Q: The target is ribosome-binding factor A from the Parcubacteria group: MDEKRIQRIQNTIQNELGRIIQEEFDIPPKTLISITKVEISPDKQNANIYVSIFPDEKRDHTIDLLKKGAGYLKSFLEKRIRMHPIPKLHFTYDKTIAQTSRVYALMKHRDTKKSNA

The starting minibinder is: SKENDELAKEALALGKVLFEMFVQSNFNESQFELVDDAFDLAIKFYKDLLKEDPDSETIKKSLKAAEAKEKELRATWERMKAAKAAAAQ

Co-folded model of the target and the binder:
Amino acid sequence: MDEKRIQRIQNTIQNELGRIIQEEFDIPPKTLISITKVEISPDKQNANIYVSIFPDEKRDHTIDLLKKGAGYLKSFLEKRIRMHPIPKLHFTYDKTIAQTSRVYALMKHRDTKKSNA
Amino acid sequence: SKENDELAKEALALGKVLFEMFVQSNFNESQFELVDDAFDLAIKFYKDLLKEDPDSETIKKSLKAAEAKEKELRATWERMKAAKAAAAQ
């Protein structure tokens, strides 16, 4: 299997898994999850799923939920992708987002007042 | 004030990063609102700064850039909502 085919499979997993998370996973309230990269192991038995999570205070809880739900998420992926076998999913936090807690705090305090303007 | 200038810049930077996540993912309405809130906060601070210094071209430019980003986000959201509605038929 050449590198172009592996890249297409990684892109397909990224796209389909992103949709599955939004549609089938119980995402914590006011939490953003984005898959930034998928890397399939050379033996195709494992996939590293890199995720960005906002806000940072939700990071550890959300990663734990994804890790606990990996088998659940894999089962949906199996229904959407013609790949055999579907690799085991390993979730890793991607810290590419620069976050400031004071801006987020201001956003939280404004949340109930924004709709009244 | 210098505090409001720093907060405006930080809020705009956060909004841009969250918008990149929004484009990569099929976010729901509450997630869209979180991204929009970051831009809206930046716009609020630039408007406050402009009240303090109405002739500042730097602040005017920054306010227009923030407003353009929020408009771009909202247009993208409308397209996503239309696509979701079509898929549900």
């Amino acid at each position: 299997m050449d590198e172009k085919r592996i890249q297409r499979i990684q892109n397909t997993i990224q796209n389909e898994l992103g949709r599955i998370i939004q549609e089938e996973f119980d995402i914590p309230p006011k939490t953003l999850i984005s898959i930034t990269k998928v890397e399939i192991s050379p033996d195709k038995q494992n996939a590293n799923i890199y995720v960005s999570i906002f806000p940072d205070e939700k990071r550890d809880h959300t990663i734990d939920l994804l890790k606990k739900g990996a088998g659940y998420l894999k089962s949906f992926l199996e229904k959407r992708i013609r790949m055999h076998p579907i690799p085991k999913l390993h979730f890793t936090y991607d810290k590419t987002i620069a976050q400031t807690s004071r801006v987020y705090a201001l956003m939280k305090h404004r949340d109930t007042k924004k709709s009244n303007a | 004030s210098k505090e409001n200038d720093e907060l405006a810049k930080e809020a705009l930077a956060l909004g841009k990063v969250l918008f990149e996540m929004f484009v990569q993912s099929n976010f729901n309405e509450s997630q869209f609102e979180l991204v929009d809130d970051a831009f809206d906060l930046a716009i609020k601070f630039y408007k406050d700064l402009l009240k303090e210094d109405p002739d500042s071209e730097t602040i005017k430019k920054s306010l227009k850039a923030a407003e353009a980003k929020e408009k771009e986000l909202r247009a993208t959201w409308e397209r996503m909502k239309a696509a979701k509605a079509a898929a549900a038929q």

All structures and binding outcomes here are computed, not measured.

After E6R, L14F, F27V and T58V, how well does this binder bind?

A: Probably less well than before. Binder position 6 loses its salt bridge to target Arg102, and Val27 hardly reaches target Leu32. These losses may outweigh the reach Phe14 gains beyond target Phe54 to Val103 and Met107. Position 58 stays outside the interface.

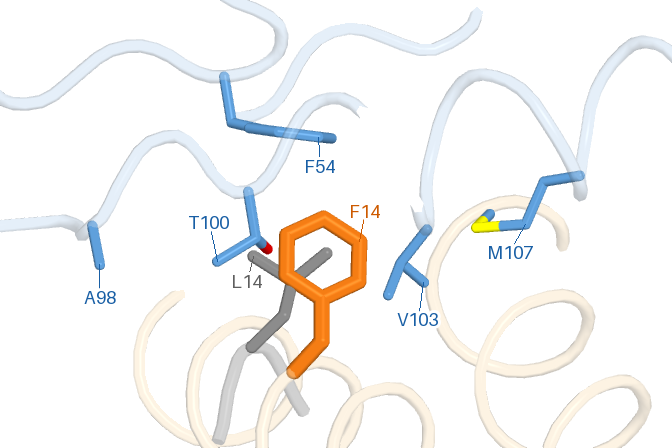
L14F near target Phe54, Val103 and Met107, with the old side chain gray, the new orange and target residues blue. Here and below, any dashes link polar atoms that lie close in one sampled model; a bond that most other predictions lack is treated as absent in the text.

Q: Do V17F, N26T, N28Q and L34F make it stickier?

A: No, it is predicted to be far less sticky, with no reliable placement. Binder Val17 lay against target Ile97, and Leu34 against target Leu32, Phe54 and Met107, so larger rings may crowd these spots. Both replaced asparagines only brushed target Gln22.

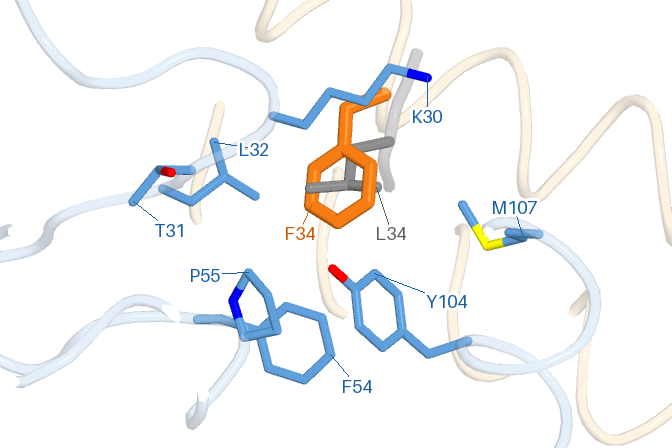
L34F beside target Leu32, Phe54 and Met107.

Q: Is it a worse binder after A11Y, V17H, S25T and S30E?

A: No, it is predicted to bind better, and becomes the baseline. Binder Tyr11 covers target Val103 and Met107, while His17 keeps target Ile97 and adds a hydrogen bond to Ser52. Thr25 trades hydrogen bonds with target Ile33 and Ser34 for contact with Gln22, and Glu30 bonds to the backbone of target Lys30. The binder also shifts, leaving target Arg102 and reaching Tyr104, so no single edit earns the credit.

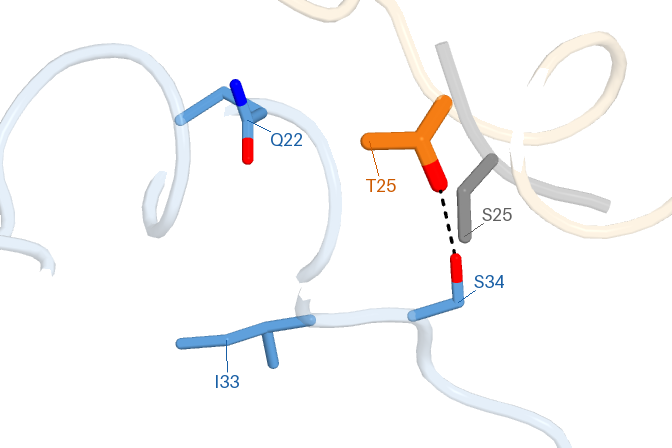
S25T among target Gln22, Ile33 and Ser34.

Q: Should L7V with M21G be considered a gain-of-binding variant?

A: No, it is predicted to lose binding. Binder Met21 spread across target Leu32, Ile33, Ser34 and Ser52. Glycine leaves that strand surface largely bare and can weaken a helix, making it a likelier cause than Val7, which replaces a marginal contact.

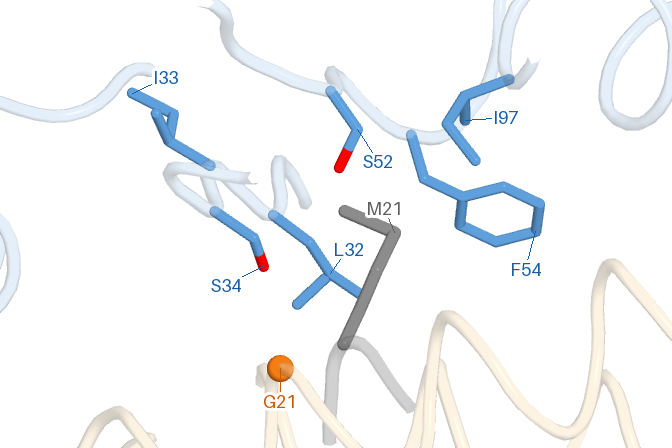
M21G opposite target Leu32, Ile33, Ser34 and Ser52.

Q: Is the L34R, L41K variant a poorer binder than the baseline?

A: Yes, far poorer in the prediction, with no trustworthy pose. Binder Leu34 sat on target Lys30, Leu32 and Phe54, and Leu41 on target Tyr104, Met107, Lys108 and Asp111. Positive charges probably suit these partly greasy, lysine-flanked patches badly.

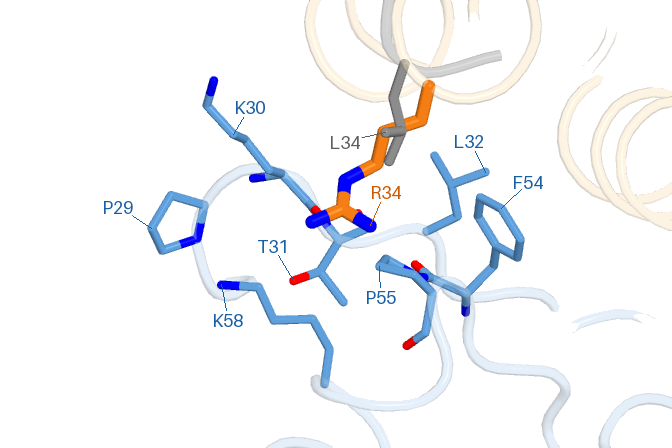
L34R, overlaid on the earlier pose, near target Lys30, Leu32 and Phe54.

Q: How well does it bind after E10D and K44E?

A: Probably about as well as before. Binder Asp10 keeps target Val103 and adds a hydrogen bond to Gln99, while position 44 loses its salt bridge to target Asp111. Either the changes cancel or neither matters much.

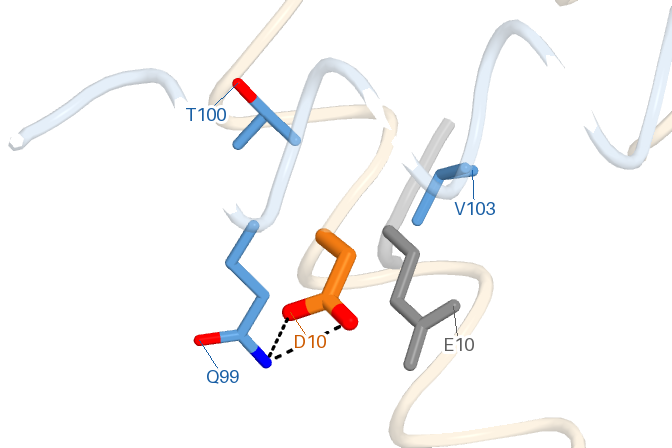
E10D beside target Gln99 and Val103.

Q: Do L14F, L18D, F27V and L49H make it stickier?

A: No, far less sticky is the prediction, and the pose is uncertain. Binder Leu18 rested on target Phe54, where aspartate would bury a charge. The other edits disturb contacts with target Thr100 and Tyr104 (position 14), Leu32 (27) and, marginally, Arg110 (49), so the blame may be shared.

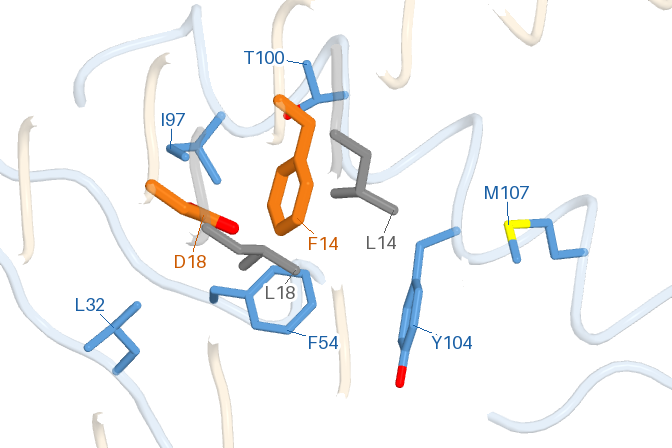
L14F and L18D near target Phe54, Thr100 and Tyr104.

Q: Is it a worse binder after Q31E and K44M?

A: Yes, it is predicted to bind far worse, without a dependable pose. Binder Gln31 hydrogen-bonded to target Gln22 and the Thr31 backbone, and glutamate lacks its hydrogen-donating amide. That is the likelier problem, since losing binder Lys44's salt bridge was tolerated earlier.

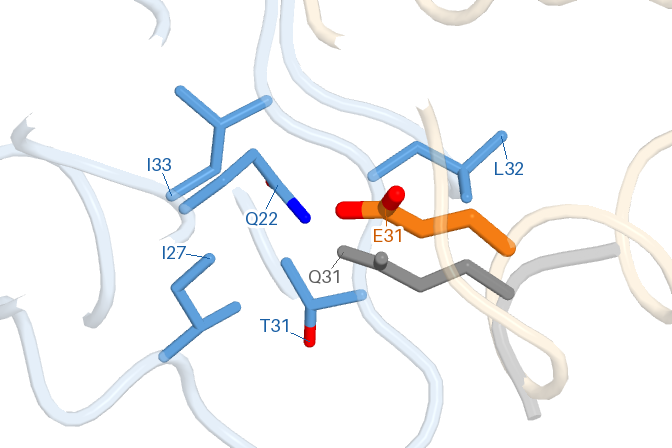
Q31E, overlaid on the earlier pose, near target Gln22, Thr31 and Leu32.

Q: Should Y11V with F27V count as a gain of binding?

A: No, a large loss is predicted. Binder Val11 keeps target Val103 but loses Met107, Val27 leaves target Leu32, and the pose shifts. Every variant containing F27V has fared worse, suggesting the ring matters, though that edit never appears alone.

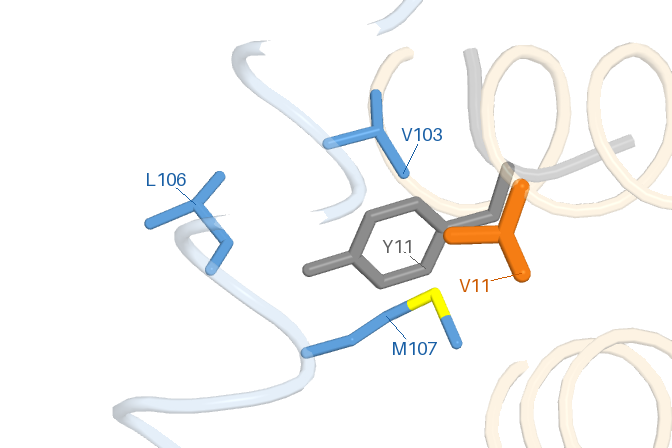
Y11V facing target Val103 and Met107.

Q: Is the E10M, Y11W, L14A, L41E variant a poorer binder?

A: Yes, it is expected to be far poorer, with no credible placement. Binder positions 10 and 11 both touched target Val103 and now carry different bulk. Ala14 probably falls short of target Thr100 and Tyr104, and Glu41 could be repelled by target Asp111.

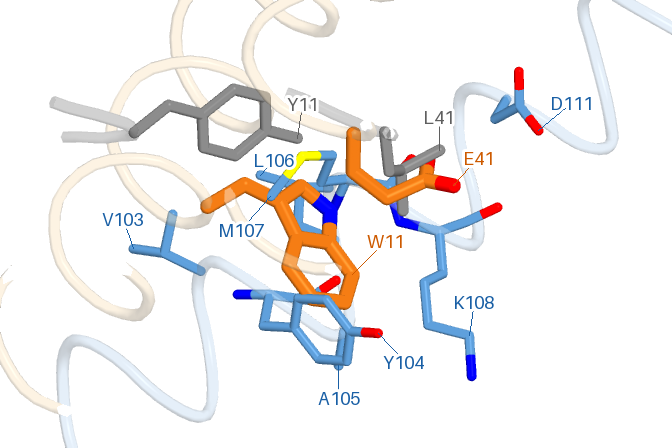
Y11W and L41E, overlaid on the earlier pose, near target Val103, Met107 and Asp111.

Q: After Y11A and Y46L, how well does it bind?

A: Probably better than before, so both edits carry forward. The contacts don't explain it: binder Ala11 only grazes target Val103 and Met107, position 46 has no lasting target contact, and binder Glu30 loses its hold on target Lys30. Tyr11 is apparently dispensable.

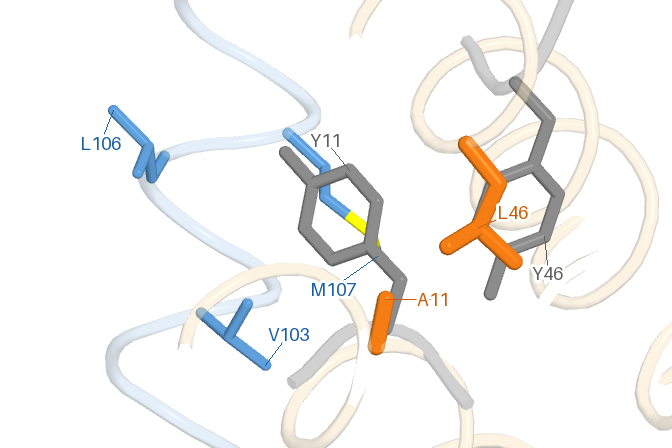
Y11A and Y46L, with target Val103, Leu106 and Met107.

Q: Do V35W and L49Q make it stickier?

A: No, it is modelled as far less sticky. Binder Trp35 gives up a faint contact with target Leu32, while position 49 still just brushes target Arg110. Binder Phe27 also comes off Leu32, perhaps because the bulky tryptophan disturbs the binder's own packing.

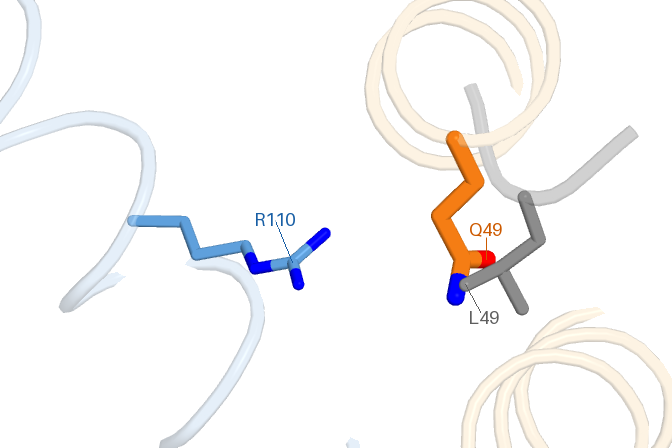
L49Q near target Arg110.

Q: Is it a worse binder after H17K and E29K?

A: No, it is predicted to bind about the same. Binder Lys17 keeps target Ile97 and hydrogen-bonds to Thr96 instead of Ser52, apparently an even trade. Position 29 stays off the target.

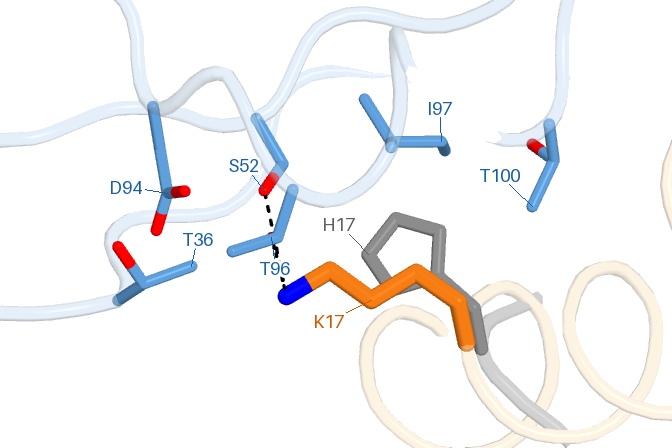
H17K among target Ser52, Thr96 and Ile97.

Q: Is L41A with D48E a gain-of-binding variant?

A: No, predicted binding is neutral. Binder Ala41 sheds nearly all of leucine's contacts, but Leu14 picks up target Met107, and position 48 moves its salt bridge from target Lys114 to Arg110. Bulk at 41 seems optional.

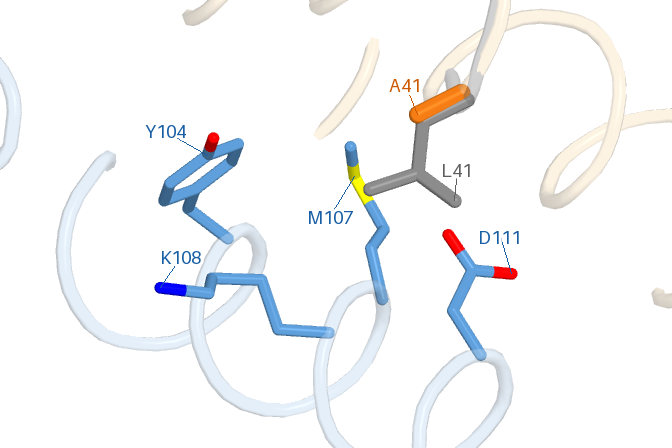
L41A opposite target Tyr104, Met107, Lys108 and Asp111.

Q: Is the A11L, D48K variant a poorer binder?

A: No, it is computed to be equivalent. Binder Leu11 meets target Val103 and Met107 more fully, and Lys48 pairs with target Asp111 instead of Lys114. Binder Leu41 and Ala42 lose target Met107, possibly offsetting any gain.

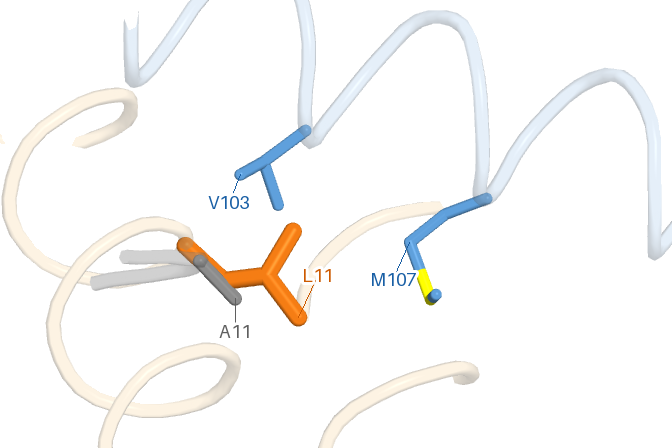
A11L against target Val103 and Met107.

Q: How well does it bind after L7F, L14Q, A42N and D48N?

A: Probably less well than before. Binder Gln14 loses target Phe54 and Val103, plausibly because a polar amide suits them poorly. Asn48 drops the salt bridge to target Lys114, while Phe7 and Asn42 keep target Leu106 and Met107, respectively.

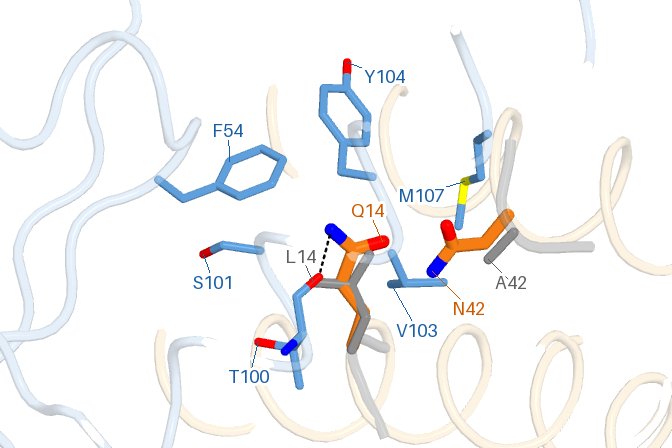
L14Q and A42N near target Phe54, Val103 and Met107.

Q: Do E10Q, E30Q, L41F and E52D make it stickier?

A: No, about equally sticky in the prediction. Binder Gln10 and Phe41 keep their predecessors' partners, and position 30 had little to lose. Salt bridges from binder positions 48 and 52 to target Lys114 and Arg110 disappear, suggesting they contribute little.

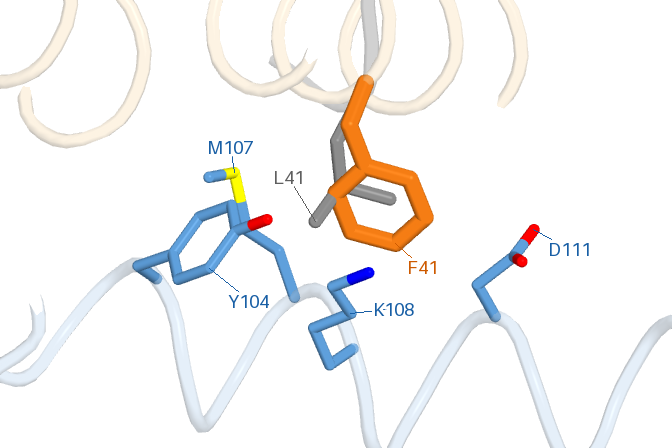
L41F against target Tyr104, Met107, Lys108 and Asp111.

Q: Is it a worse binder after G15L and Q24N?

A: No, it is predicted to bind better, and becomes the baseline. Direct contacts explain little: binder Leu15 has no steady partner, and Asn24 only skims target Ser34. Replacing glycine may steady the first helix, and binder Met21 now reaches target Phe54, though it does so in some unimproved variants too.

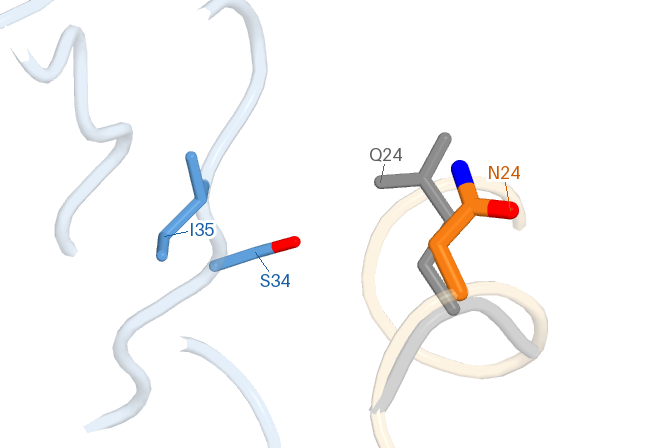
Q24N near target Ser34 and Ile35.

Q: Should A13L with L14R be considered a gain of binding?

A: No, it is predicted to lose binding. Binder Leu13 meets target Thr100, and Arg14 gains a salt bridge to target Asp56 and a hydrogen bond to Ser101. However, position 14 loses target Val103 and Tyr104, and the polar gains apparently fail to replace leucine's hydrophobic fit.

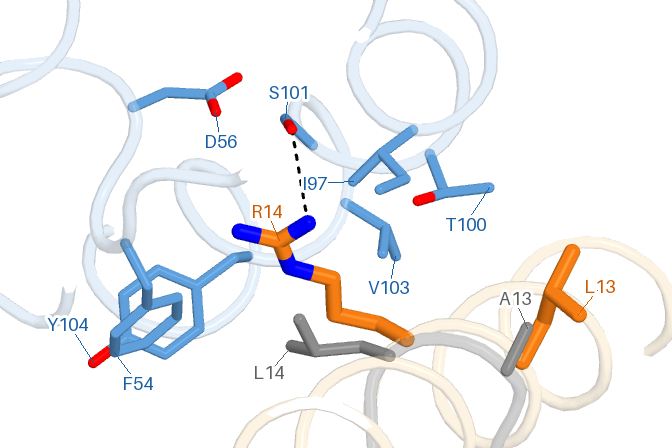
L14R and A13L near target Phe54, Asp56, Thr100 and Ser101.

Q: Which design is best overall?

A: The one carrying V17H, S25T, S30E, Y46L, G15L and Q24N, with binder position 11 back to alanine. It has a confidently modelled interface and is predicted to bind far better than the start: SKENDELAKEALALLKHLFEMFVNTNFNEEQFELVDDAFDLAIKFLKDLLKEDPDSETIKKSLKAAEAKEKELRATWERMKAAKAAAAQ

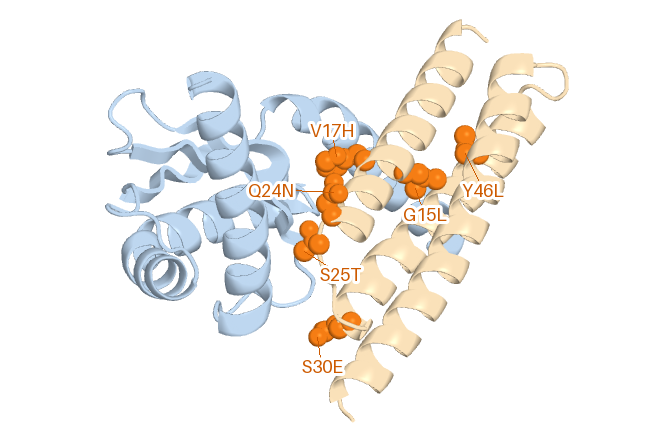
The final complex, target pale blue and binder pale orange, with changed side chains as orange spheres.

Q: What does this target want from a binder?

A: The predictions favor hydrophobic cover for target Leu32, Phe54 and the neighboring helix, supplied by binder Leu14, Leu18, Met21, Phe27 and Leu34. Every variant altering one of these fares worse, although always alongside other edits. Beside that core, they favor the amide of binder Gln31, bonding to target Gln22, and accept histidine or lysine at 17, against target Ile97.

Binder position 41 tolerates alanine, leucine or phenylalanine, and 11 need not be large. The salt bridges from binder positions 44, 48 and 52 look negotiable. The predictions argue against charges at 14, 18, 31, 34 or 41, against shrinking 21 or 27, and, more tentatively, against extra bulk at 34 or 35 and polar replacements for Leu49.